# Reviewing a nanobody against a WYL domain-containing protein

A loop serine stands out at this site, ringed by hydrogen bonds from the starting nanobody's CDR3. It belongs to the target, a WYL domain-containing protein from the Terrabacteria group. All structures and binding outcomes here are computed, and none has been measured.

Target sequence: MSDPKVELARQVFKALWEAGPQGLDRDALAHALGVGDREMREAVELCAKLSARPSVAGAKPEVVGFDPMTRRYHIANSPEQADRIMAYALSYIRSSLERVLAYREARTLRWGDSEMPQTIQQALFEAENSMRRWR

Starting binder: QVQLQESGGGVVGPGGSLRLACAFSGRTSSFFLTAWFRQTPGEERDFVAAIYWSDGDTSYGDFVEGRFTITRDNAKNTVNLQMNFLKPEDTADYYCAASLFPNNYEDYDYWGQGTQVTVSS

The predicted pose of the binder on its target:
Amino acid sequence: MSDPKVELARQVFKALWEAGPQGLDRDALAHALGVGDREMREAVELCAKLSARPSVAGAKPEVVGFDPMTRRYHIANSPEQADRIMAYALSYIRSSLERVLAYREARTLRWGDSEMPQTIQQALFEAENSMRRWR
Amino acid sequence: QVQLQESGGGVVGPGGSLRLACAFSGRTSSFFLTAWFRQTPGEERDFVAAIYWSDGDTSYGDFVEGRFTITRDNAKNTVNLQMNFLKPEDTADYYCAASLFPNNYEDYDYWGQGTQVTVSS
Repeated sequence: MSDPKVELARQVFKALWEAGPQGLDRDALAHALGVGDREMREAVELCAKLSARPSVAGAKPEVVGFDPMTRRYHIANSPEQADRIMAYALSYIRSSLERVLAYREARTLRWGDSEMPQTIQQALFEAENSMRRWR
Repeated sequence: QVQLQESGGGVVGPGGSLRLACAFSGRTSSFFLTAWFRQTPGEERDFVAAIYWSDGDTSYGDFVEGRFTITRDNAKNTVNLQMNFLKPEDTADYYCAASLFPNNYEDYDYWGQGTQVTVSS
């Protein structure tokens, strides 16, 4: 209860649970939380992580996220909805990795690879491997 | 302002039955999961049974072995625990609880005061 990020994640769950199967669109969820879009999205991400790994006895994992078919946020009501939520999240990850690899290409073309920090080089290697795995 | 009150505890012989009830007062619209726990002095609480507030899906602690049934009565705003084939080791304080979130460091949000069940030979 002392962590405001966790409290906001709890409020995401409460709002979606009370809304029932139809969920809430982006504006309705942000309004229910009393926060802007960025803070709402961060709260949804934390809610999703905590809900997937339940800790209270008797609780089962829940899939919380955005369903592109309904254009709303849900606590998933079926495996098919959970799959759509997961696929949407994967598409965002893929898009982000593509952008990072574009950054590396531009850096190389403009300044070459000299003096690139080893931590960045390792992360780029992992990003390229991830892109190949998800083709 | 949510309050939980257990009832139905008592003394019964081995093999007997008891029905516990948990009455809720206040706002229950955000309840995710309701449950029964039990505790004997000097021991940690044991999970007995839980029921999803929305669809009535249930789970049970391993020691229950089909002897207990958790149900929800929306009209009465209660959650009940039917206990059959009671054994002396079922002797404990029984508590109802409600949680609003699935990951709360194993801690339910609201707790009742408890009701004693004694199974005596």

Numbering is sequential along each chain, without an antibody scheme. Each mutant is built on and compared with the reference, the best design so far.

## 1. L33I and Y108L

Binder Leu33 in CDR1 rests against target Gly58 and Ala59, while Tyr108 in CDR3 contacts target Val56 and hydrogen-bonds to the Ala57 backbone. Swap in L33I and Y108L, and predicted binding ends up far weaker. No reliable pose emerges. Leucine cannot make the tyrosine's hydrogen bond, but either replacement could be responsible.

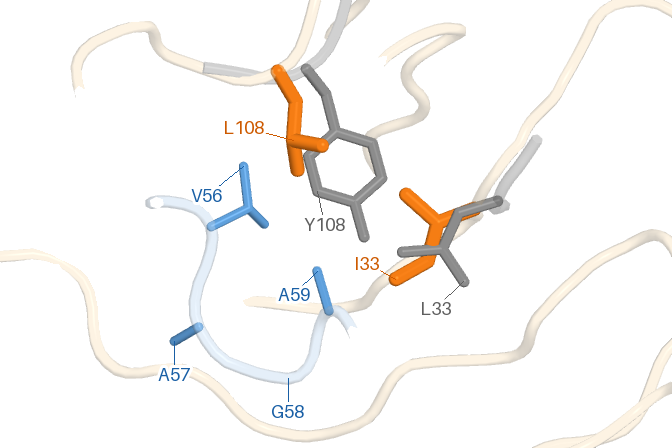
L33I and Y108L near target Val56 to Ala59, with old side chains gray, new ones orange and target residues blue. Here and below, any dashes link polar atoms that lie close in one sampled model; some don't hold up in repeat predictions, and the text doesn't count them.

## 2. F101I and D109Y

In CDR3, Phe101 lies against target Arg10, Phe13 and Leu50, and Asp109 forms a salt bridge with that arginine. Following F101I and D109Y, the complex shows essentially unchanged predicted binding, so the reference stays.

The pose shifts: binder Ile101 meets target Lys14 and Trp17, and binder Tyr109 finds no lasting partner. New contacts from CDR2 and binder Pro102 may offset the lost salt bridge and losses in CDR1.

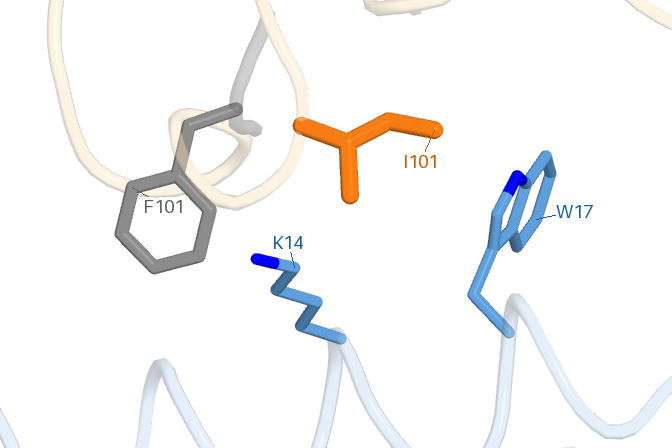
F101I beside target Lys14 and Trp17, with the old binder laid onto the new pose.

## 3. L33V and P102R

Binder Leu33 covers target Gly58 and Ala59. Pro102 in CDR3 nestles against target Phe13, Ser51 and Pro54 and pairs its backbone with those of Ser55 and Val56. For the binder carrying L33V and P102R, modelled association is strongly disfavored. Its placement is uncertain. A long, charged arginine may fit the proline's niche poorly, though its effect is not isolated.

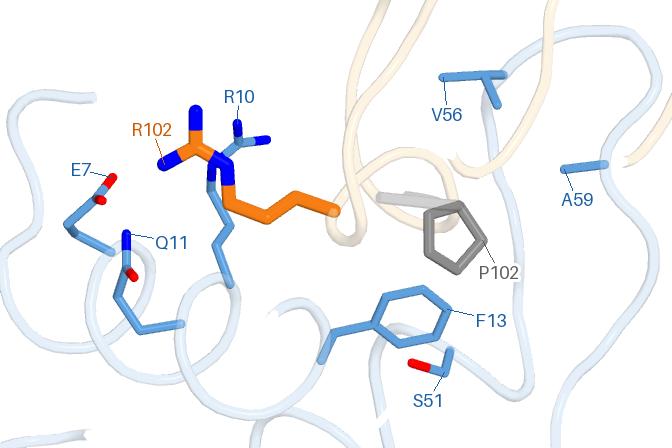
P102R laid onto the earlier pose, near target Arg10, Phe13, Ser51 and Val56.

## 4. A50H and T58W

In CDR2, Ala50 only grazes target Gly58, and Thr58 does the same at target Lys60. Where A50H and T58W are made, predicted affinity drops steeply. There is no dependable pose to inspect, but the added bulk may crowd the target loop.

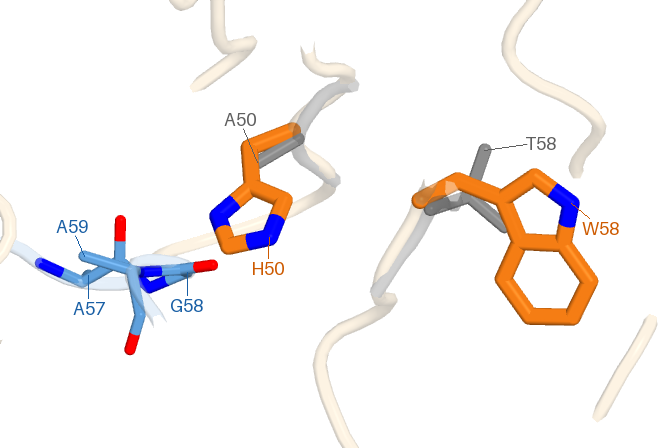
A50H and T58W laid onto the earlier pose, beside target Ala57, Gly58 and Ala59.

## 5. D107E and Y108F

Binder Asp107 in CDR3 brushes target Val56, while binder Tyr108 leans on that valine and bonds to the target's Ala57 backbone. Swap in D107E and Y108F, and the nanobody is expected to bind much more weakly. It finds no convincing pose. Losing the tyrosine hydroxyl is a plausible cause, although the longer acid could also disturb CDR3.

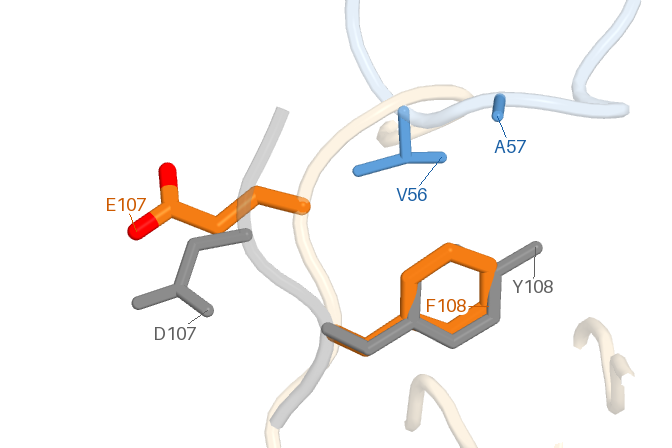
D107E and Y108F laid onto the earlier pose, beside target Val56 and Ala57.

## 6. L33F and F101L

Binder Leu33 sits on target Gly58 and Ala59, and binder Phe101 on target Arg10, Phe13 and Leu50. Following L33F and F101L, the complex shows severely impaired computed binding. The pose is unresolved. A ring may be too large at binder position 33, or leucine may cover the target helices less well.

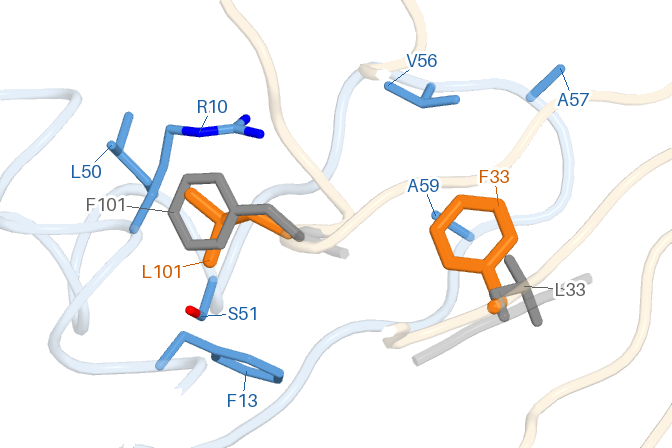
F101L and L33F among target Arg10, Phe13, Leu50, Val56 and Ala59.

## 7. F101Y and P102Y

Binder Phe101 and Pro102 share target Phe13, with the former also reaching Arg10 and Leu50. For the binder carrying F101Y and P102Y, predicted association is disfavored relative to the reference.

Binder Tyr102 keeps the proline's packing and reaches target Ala59, Lys60 and Glu62, but loses the backbone pairing. Binder Tyr101 moves to target Lys14, and CDR1 loses contacts. The extra reach apparently cannot repay these losses.

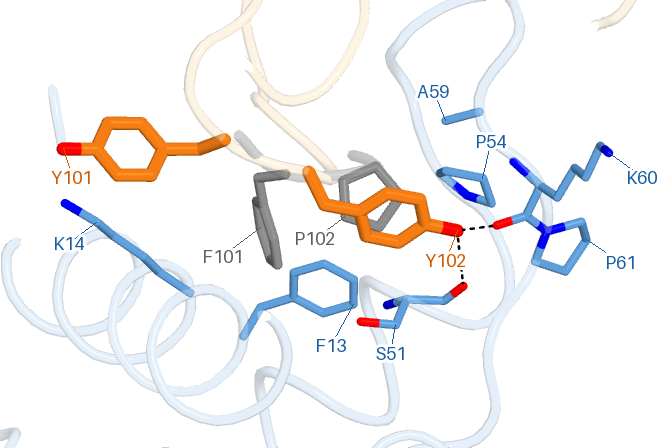
P102Y and F101Y near target Phe13, Lys14, Ser51, Pro54 and Lys60.

## 8. F32Y and E106G

Phe32 in CDR1 contacts target Phe13, Trp17, Ala59 and Glu62. Glu106 in CDR3 touches target Ser55 and bonds to it through its own backbone. Where F32Y and E106G are made, predicted affinity climbs, and this mutant becomes the reference.

Binder Tyr32 keeps the aromatic packing and adds a hydrogen bond to target Glu62, while binder Gly106 retains the backbone bond. The hydroxyl–carboxylate pairing may explain the gain, but the glycine could contribute too.

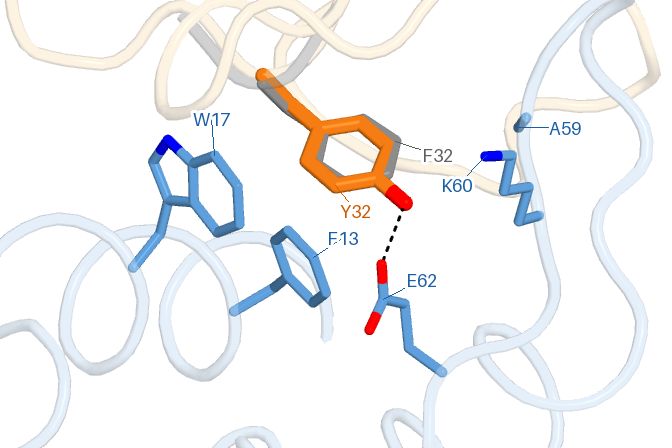
F32Y among target Phe13, Trp17, Ala59, Lys60 and Glu62.

## 9. D109I

Binder Asp109 pairs with target Arg10. Swap in D109I, and the design ends up a far weaker binder in the prediction. Isoleucine hardly reaches the arginine and cannot balance its charge. The salt bridge probably matters in this pose, and mutant 2 may have escaped the penalty by shifting.

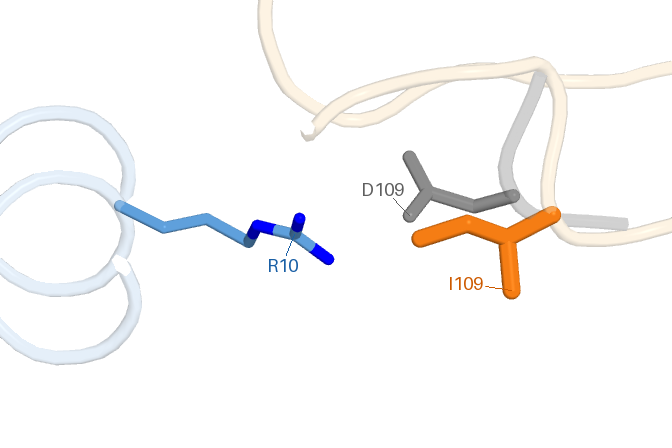
D109I beside target Arg10.

## 10. N104W

Asn104 in CDR3 bonds through its backbone to target Ser55. Following N104W, the complex shows greatly impaired modelled binding. No trustworthy pose results. The large indole may prevent this turn from settling around the serine.

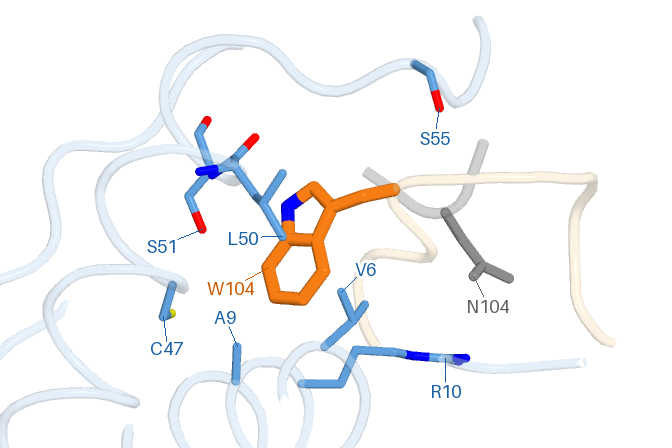
N104W near target Val6, Arg10, Leu50 and Ser55.

## 11. L33Y

Binder Leu33 faces target Gly58 and Ala59. For the binder carrying L33Y, computed association is heavily disfavored. The tyrosine merely skims target Val56, binder Arg27 and Ser30 lose their bonds to target Glu18, and binder Pro102 loses its bond to that valine. A ring seems too bulky this close to the target backbone.

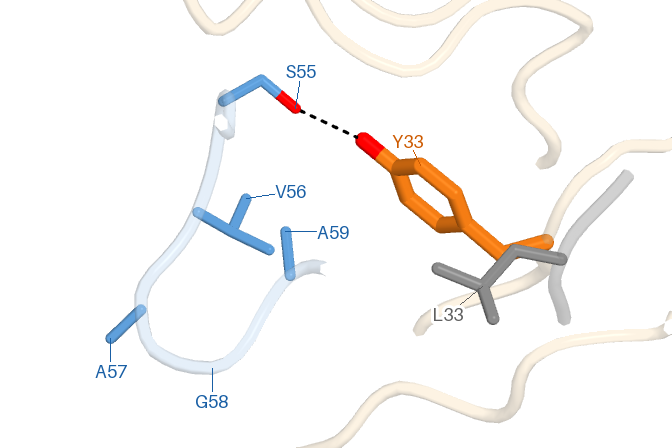
L33Y beside target Ser55 to Ala59.

## 12. Y108L

Binder Tyr108 spans target Val56 and the Ala57 backbone. Where Y108L is made alone, predicted affinity slips. Leucine keeps the valine contact but lacks the hydrogen bond, which likely explains the cost. The larger fall in mutant 1 suggests that L33I also hurts, although the references differ.

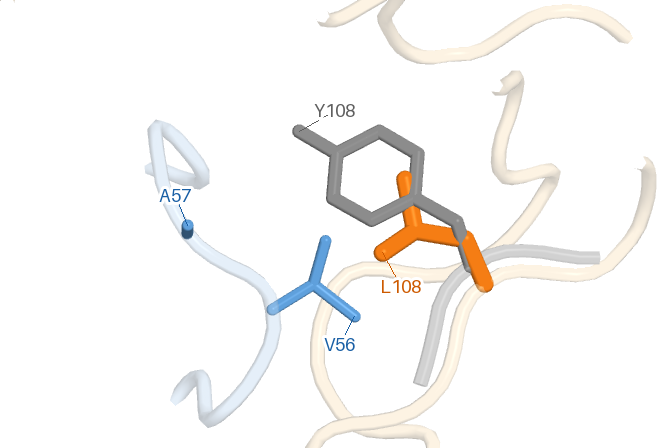
Y108L beside target Val56 and Ala57.

## 13. S29N and N104V

Ser29 in CDR1 lightly touches target Trp17 and Glu18, and the backbone of binder Asn104 bonds to target Ser55. Swap in S29N and N104V, and expected binding ends up much weaker.

Both new residues keep those contacts, so the local picture does not explain the result. Elsewhere, binder Arg27 loses its salt bridge to target Glu18 and binder Gly106 its bond to target Ser55, hinting at altered loop shapes.

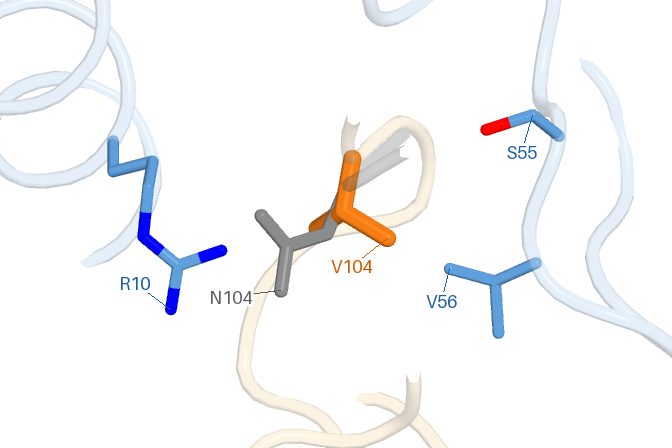
N104V near target Arg10, Ser55 and Val56.

## 14. N103D

Asn103 in CDR3 hydrogen-bonds to target Ser55 and the backbones of Leu50 and Arg53. Following N103D, the complex shows impaired predicted binding. Aspartate keeps the serine bond but loses those to the backbone, probably because it lacks the amide hydrogens that carbonyls accept.

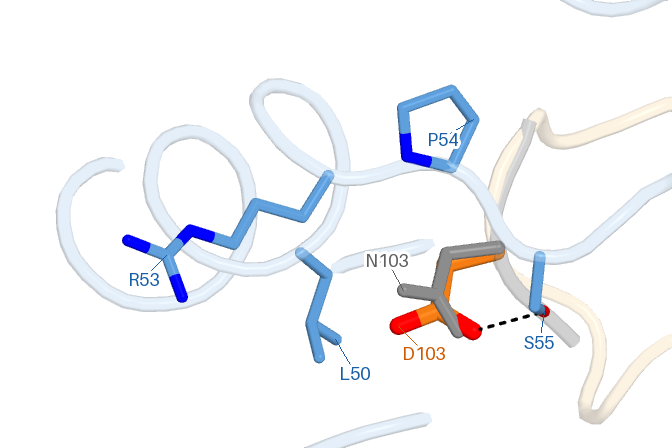
N103D among target Leu50, Arg53, Pro54 and Ser55.

## 15. F31I and Y52S

Phe31 in CDR1 bonds through its backbone to target Trp17. Tyr52 in CDR2 lies along target Lys60 and bonds to its backbone. For the binder carrying F31I and Y52S, modelled association is favored, making it the new reference.

Binder Ile31 keeps the backbone bond, while Ser52 has no stable contact. Binder Ser29 and Trp53 newly engage target Trp17. Smaller side chains may let the loops settle around that tryptophan, but neither replacement can be credited alone.

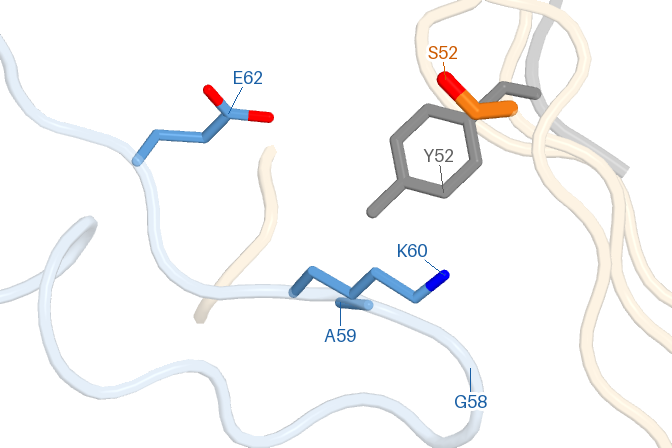
Y52S near target Gly58, Ala59, Lys60 and Glu62.

## 16. L33A

Binder Leu33 still rests on target Gly58 and Ala59. Where L33A is made, computed affinity climbs, and the replacement is kept.

Alanine retains the glycine contact. Binder Tyr32 gains target Ala59 and a bond to the Lys60 backbone, and binder Ala50 meets target Ala57. Some framework packing goes, as does the bond from binder Pro102 to target Val56. A methyl group plausibly gives the target loop room to seat against CDR1.

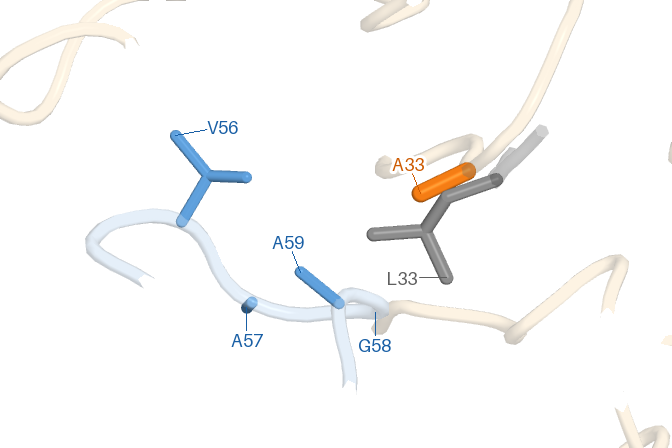
L33A beside target Val56 to Ala59.

## What this target wants from a binder

The best design is mutant 16, carrying F31I, F32Y, L33A, Y52S and E106G. It is predicted to bind far better than the start, with a confidently modelled interface.

Final binder: QVQLQESGGGVVGPGGSLRLACAFSGRTSSIYATAWFRQTPGEERDFVAAISWSDGDTSYGDFVEGRFTITRDNAKNTVNLQMNFLKPEDTADYYCAASLFPNNYGDYDYWGQGTQVTVSS

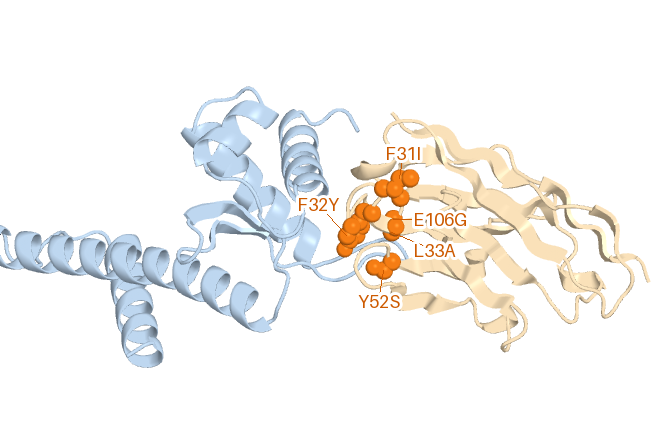
The whole final complex, with the target pale blue, the binder pale orange and side chains that differ from the start as orange spheres.

In CDR3, the predictions favor a backbone wrapped around target Ser55, with binder Phe101 and Pro102 against target Phe13. They also favor hydrogen-bond donors for the target backbone, the amide of binder Asn103 and the hydroxyl of Tyr108, plus an acid at binder position 109 facing target Arg10.

In CDR1, they favor a small alanine at position 33 over target Gly58. Binder Tyr32 appears to suit target Phe13, Trp17 and Glu62, although it, Gly106, Ile31 and Ser52 are supported only by paired replacements.

The predictions argue against rings at binder position 33, tryptophan at 104, an acid at 103, leucine at 108 and isoleucine at 109. Large side chains at binder positions 50, 58 and 102 also look risky, though that evidence comes only from double mutants.